An isoleucine on one of the target's helices stands out at this site, because both helices of a 64-residue minibinder lean against it. The target is a two-component hybrid sensor and regulator from Oceanicaulis, possibly just one domain of it. All structures and outcomes here are computed, and none has been checked by experiment.

The target sequence: MTSLIIEDSLIDASLITSALEARGYGDLKVFERAEDALDYIRSDAAKPDFCLVDSRLPGMSGSDFIKLVKKCGKMDGVPCISLSTSNLKDEIRIALEAGADGYFVKPSDLEEYERVIARIIEAHLSA

The starting binder: PSKEELQEGIQALKDILSPLFKRYKEIQKEGPDPENDDEMGILTIIMITLVAMIEYLARRKAAQ

That isoleucine is target I11, met by binder F21 and Y24 from helix 1 and by T44, M47 and I48 from helix 2. Each round mutates the template, meaning the best binder so far, and is judged against it. Mutations always belong to the binder.

Q: What happens with L17→V in helix 1 and I48→V in helix 2?

A: The variant ranks better and becomes the template. V17 still rests on target L110, while V48 keeps target L10 and lets go of I11. Binder Y24 gains a hydrogen bond to target D12 as K25 loses its salt bridge there. Smaller side chains may let the helices settle differently, but neither mutation can be credited alone.

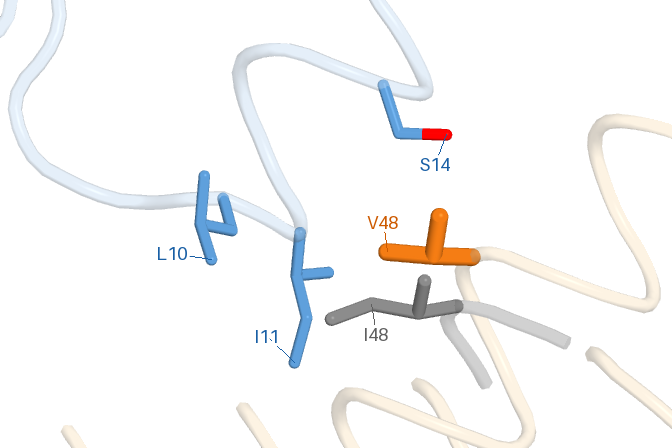
I48→V beside target L10, I11 and S14, with the old side chain gray, the new one orange and target residues blue. These views use one predicted model apiece and draw its polar contacts as dashes; the discussion ignores those that don't recur across predictions.

Q: How do K22→A and K25→Y, both in helix 1, fare?

A: Predicted binding is reduced, so the template stays. Where K25 meets only target S108, the tyrosine also covers T85, K106 and P107 and hydrogen bonds to the K106 backbone. A22 merely grazes target S108. However, binder Y24 loses target D12 and binder T44 loses target I11, which may outweigh the new contacts.

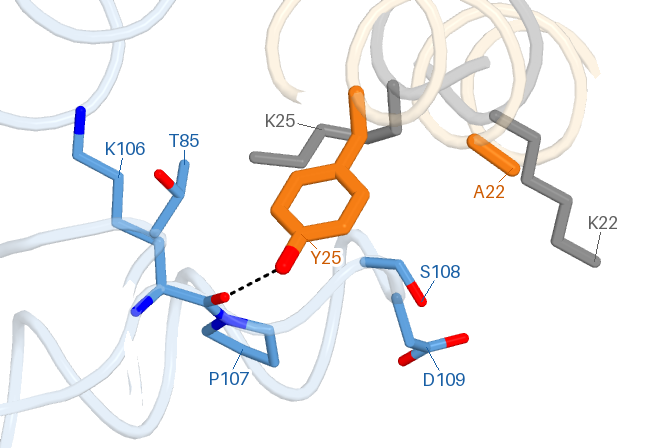
K25→Y and K22→A with target T85 and K106 through D109.

Q: What about K14→R and V17→L in helix 1?

A: This is a predicted gain, and both carry forward. Arginine keeps the salt bridge to target E114, and the restored leucine stays against target L110. Binder F21 regains target I11 and K25 again pairs with target D12, though Y24 loses D12. Longer side chains may fit better here, but their separate effects are unknown.

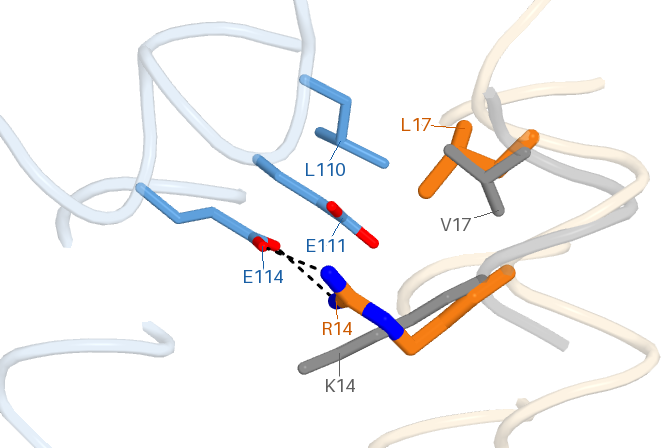
K14→R and V17→L near target L110, E111 and E114.

Q: What comes of L17→V, F21→Y and K22→N in helix 1, plus V48→I in helix 2?

A: The variant ranks far worse and is dropped. It cannot be placed reliably on the target, so its contacts are unknown. In the template, F21 lies among target I11, L15, L110, Y113 and the S108–D109 loop. Burying a hydroxyl in that largely nonpolar spot could be costly, though the other mutations may contribute.

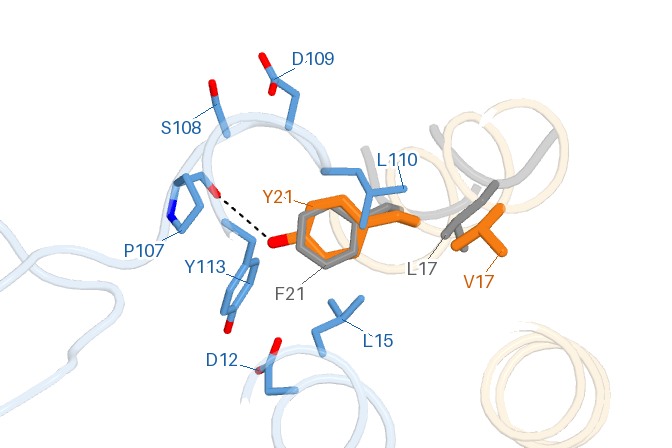
F21→Y and L17→V with target residues including L15, L110 and Y113.

Q: How does F21→I in helix 1 do alongside E55→T in helix 2?

A: It is a poorer predicted binder, and the template holds. Isoleucine keeps target L15 and L110 but loses I11, S108, D109 and Y113. Threonine gives up the hydrogen bond from E55 to target S18. Either loss could explain the result.

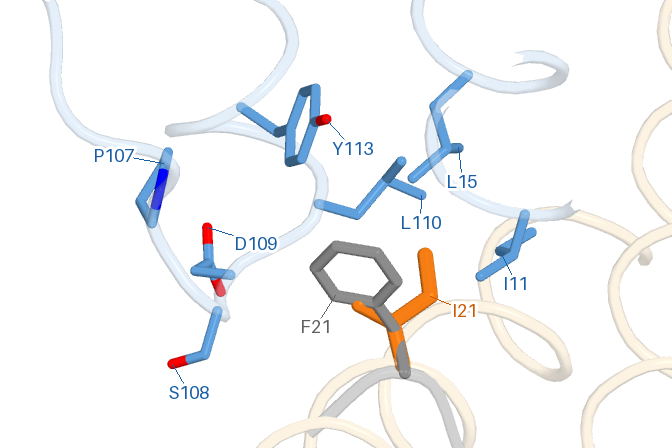
F21→I amid target I11, L15, S108, D109, L110 and Y113.

Q: What follows from R14→T in helix 1 and V48→W in helix 2?

A: A large predicted loss rules out the pair, and no trustworthy bound arrangement emerges. Threonine cannot replace the arginine's salt bridge to target E114, and tryptophan may be too bulky where valine meets target L10. Both explanations are inferences from the template.

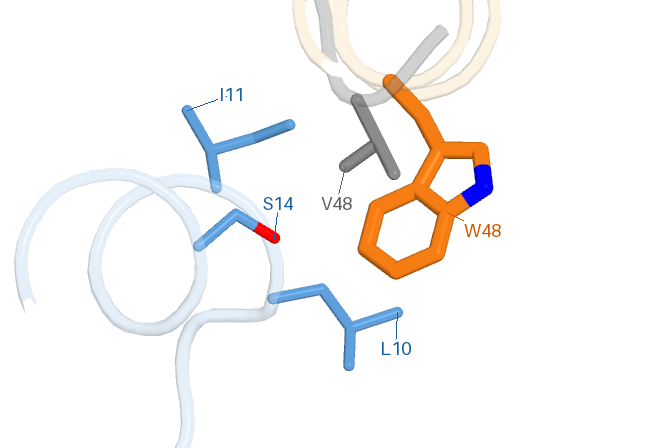
V48→W next to target L10, I11 and S14.

Q: What does Q28→E in helix 1 do on its own?

A: It is expected to enhance affinity and joins the template. The glutamine only brushes target T85, whereas the glutamate sits near the similarly charged target D12. Binder Y24 also loses its hydrogen bond to target S9. These contacts do not explain the gain.

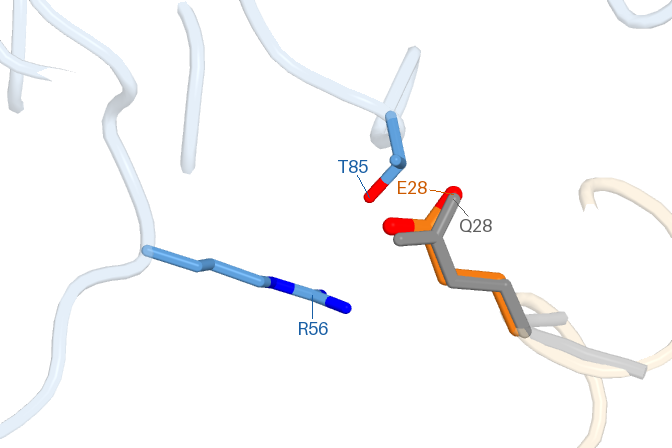
Q28→E with target R56 and T85.

Q: And R14→K with K29→E, both in helix 1?

A: Predicted binding is sharply reduced, and neither is kept. In this template R14 pairs with target E111 and E114, while lysine reaches only E114. E29 loses the hydrogen bond from K29 to target S108 and brings negative charge toward an acidic surface. A new salt bridge from binder R59 to target E21 apparently cannot compensate.

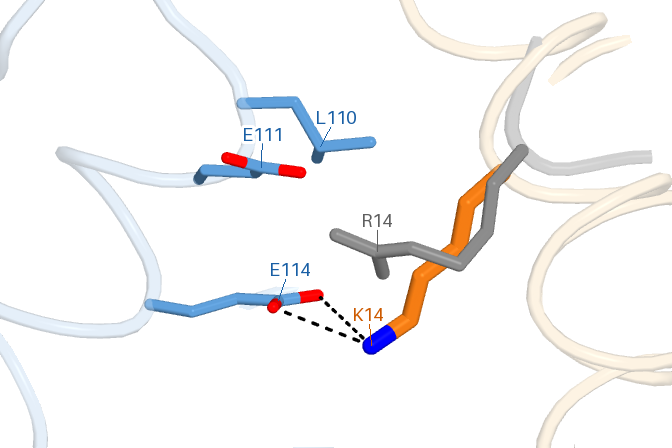
R14→K beside target L110, E111 and E114.

Q: What happens with E28→Q in helix 1, D33→G in the loop, and D38→R and E55→N in helix 2?

A: Predicted binding is improved, making this the template. N55 keeps the hydrogen bond to target S18 without holding a negative charge near target E21. Q28 likewise removes an acid near target D12, while positions 33 and 38 make no lasting contact before or after. Binder Y24 now hydrogen bonds to target S9 and D12, although K25 loses its salt bridge.

Less repulsion from the acidic target is a plausible cause. Still, Q28→E alone was a predicted gain, so removing an acid need not help everywhere.

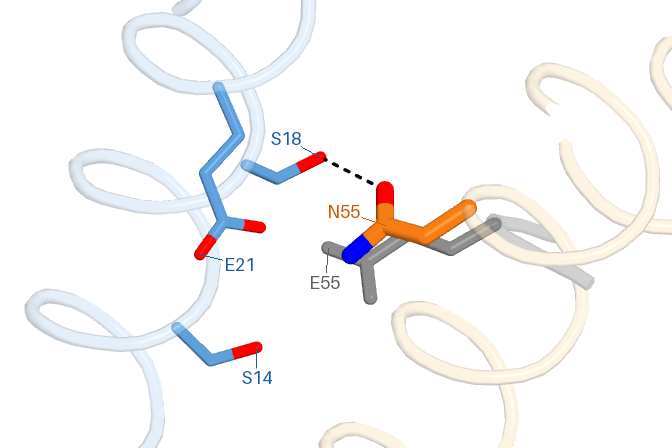
E55→N facing target S14, S18 and E21.

Q: How do S18→H, F21→Y and Y24→K in helix 1 combine with M47→E in helix 2?

A: They rank far worse and are discarded, with no dependable model of the complex. The template's F21 sits against target L15 and Y113, its Y24 and M47 cover target I11, and its S18 skims target L110. Surrounding I11 with charges probably hurts. F21→Y again accompanies a large drop, but is not tested alone.

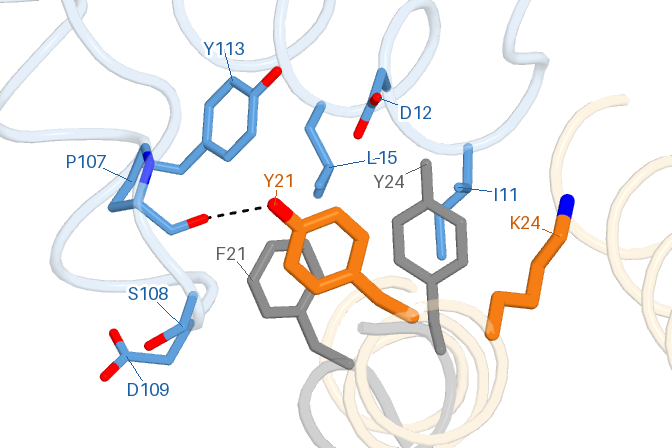
F21→Y and Y24→K with target residues including I11, D12, L15 and Y113.

Q: What is the effect of L17→F alone in helix 1?

A: It is expected to reduce affinity, so leucine stays. The ring keeps target L110 and adds target L15, but binder F21 loses its contact with L110. The larger side chain seems to compete with its neighbor for the same surface.

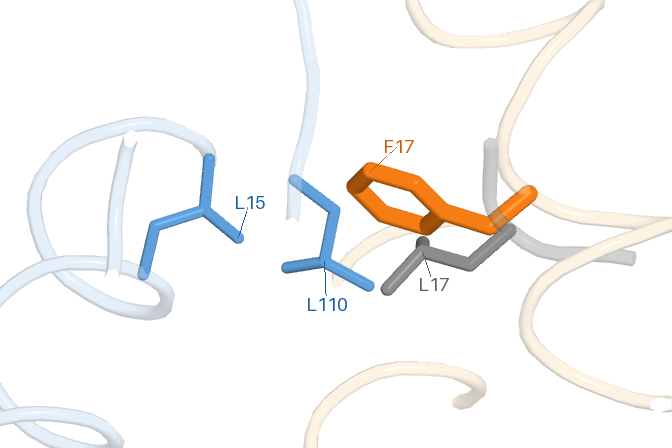
L17→F against target L15 and L110.

Q: What about L43→K in helix 2?

A: The predicted loss is large, and the template stands. Leucine only skims target I11, and lysine has no stable partner. Yet binder Y24 loses target D12, and binder T44 loses target I11. L43 may support the binder's own packing, holding other residues in position.

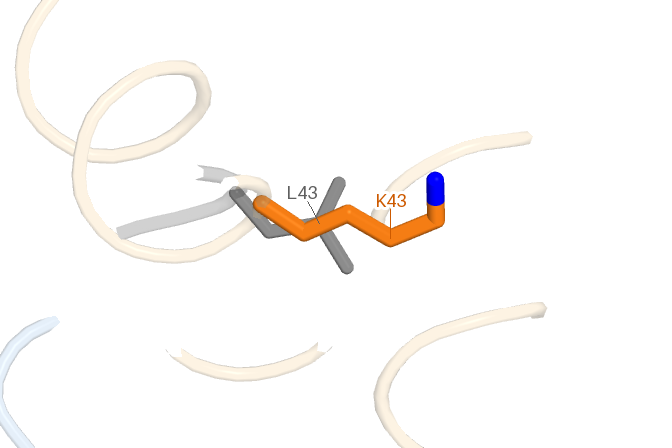
L43→K, with no target residue near enough to draw.

Q: Where does F21→V in helix 1 rank?

A: It ranks worse, so phenylalanine remains. Valine touches target L15 and L110 but no longer S108, D109 or Y113. New salt bridges, from binder K22 to target D109 and binder K25 to target D12, do not make up the difference. This lone mutation suggests that the ring's reach matters.

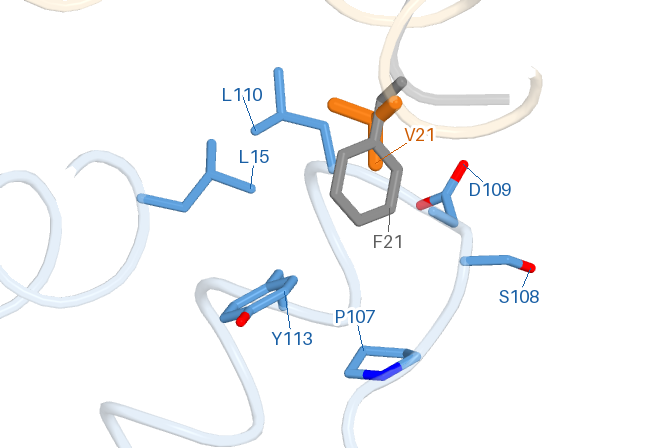
F21→V among target L15, P107 through L110, and Y113.

Q: What results from D15→E in helix 1 with D37→E, M40→L and N55→M in helix 2?

A: Predicted binding is essentially unchanged, and the template is retained. Positions 15 and 37 stay clear of the target, and position 40 still just grazes target I11. M55 trades the hydrogen bond to target S18 for packing against T17, S18 and E21, perhaps an even exchange.

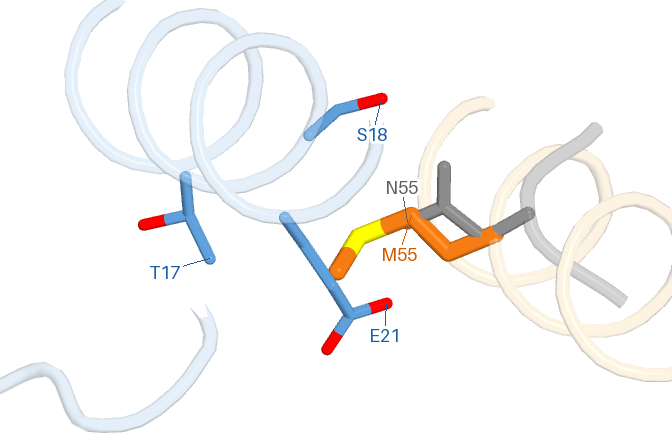
N55→M beside target T17, S18 and E21.

Q: How do L17→F and S18→A in helix 1 fare with L43→Y and V51→G in helix 2?

A: They make a much poorer predicted binder and are set aside. F17 keeps target L110 and A18 settles against it, but Y43 loses the light touch on target I11 and G51 leaves target S14 uncovered. Binder V48 also loses target L10. Glycine may loosen the helix, and L17→F already ranks worse alone.

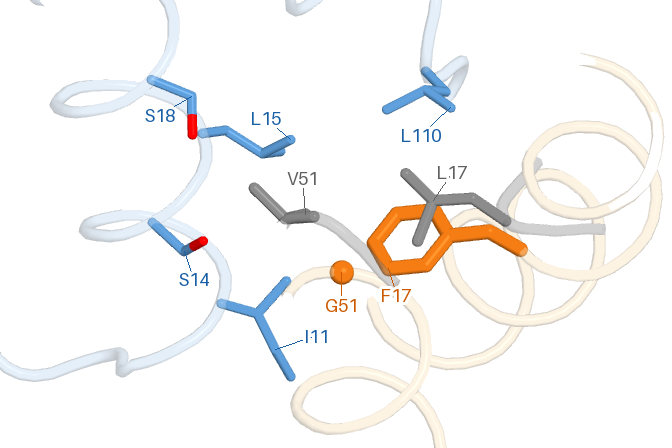
L17→F and V51→G with target I11, S14, L15, S18 and L110.

Q: What if D15→E in helix 1 comes with T44→L in helix 2?

A: The pair is expected to reduce affinity greatly and is not adopted. Position 15 remains out of contact. Threonine fits against target L10 and I11, whereas leucine keeps only I11, and binder Y24 loses target D12. The added bulk at 44 is the likelier cause, since D15→E also appears in a neutral variant.

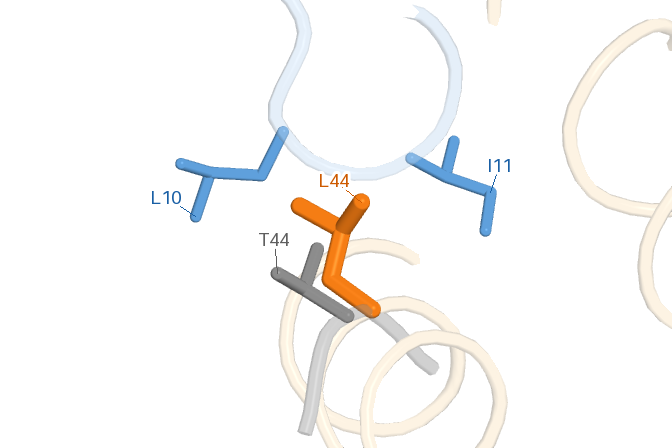
T44→L next to target L10 and I11.

Q: And D15→E with S18→K, both in helix 1?

A: The variant ranks about the same, leaving the template in place. Where serine just brushes target L110, lysine lies against it and forms a salt bridge with target E111. Binder E15 now sits near E111 too, so repulsion may cancel the attraction.

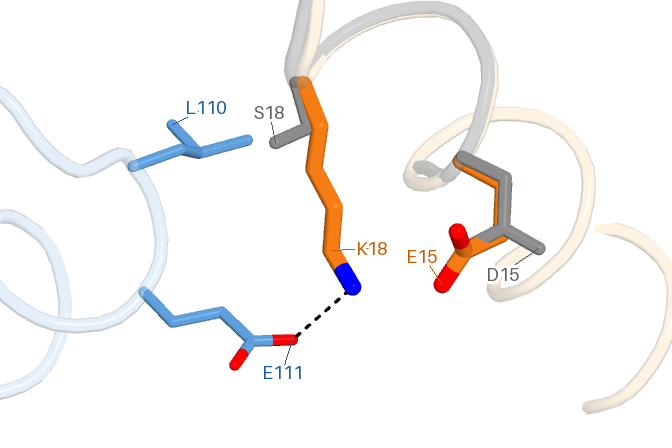
S18→K and D15→E near target L110 and E111.

The best design overall comes from round 9 and ranks far better than the start, with a confidently predicted interface. It carries K14→R, D33→G, D38→R, I48→V and E55→N.

Its sequence: PSKEELQEGIQALRDILSPLFKRYKEIQKEGPGPENDREMGILTIIMVTLVAMINYLARRKAAQ

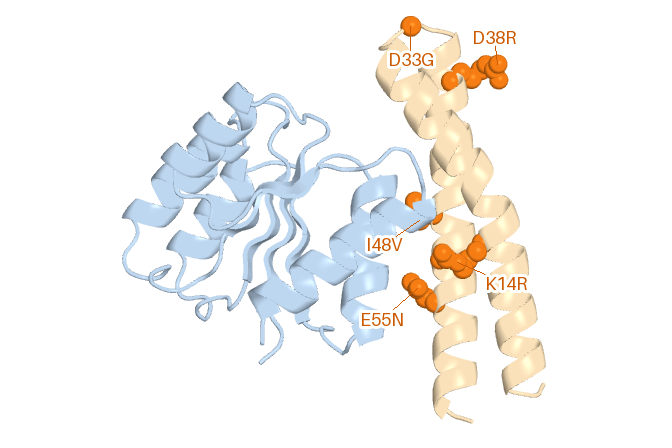
The final complex, with the target pale blue, the binder pale orange and side chains that differ from the start as orange spheres.

On binder helix 1, the predictions favor phenylalanine at 21, spanning target L15, L110, Y113 and the adjoining loop, with leucine beside it at 17. They also favor arginine at 14, facing target E114, and tyrosine at 24, which covers target I11 while hydrogen bonding to S9 and D12.

On helix 2, they favor compact T44, V48 and V51 against target L10, I11 and S14, with M47 on I11 and leucine retained at 43. At 55, near target S18 and E21, uncharged asparagine or methionine appears suitable, while the threonine variant ranks worse.

The predictions argue against smaller side chains at 21, phenylalanine at 17 and lysine at 43. Combined mutations also caution against tyrosine at 21, extra bulk at 44 or 48, charges around target I11 and glycine at 51. Added contacts alone are a poor guide, since several variants gain some and still rank worse.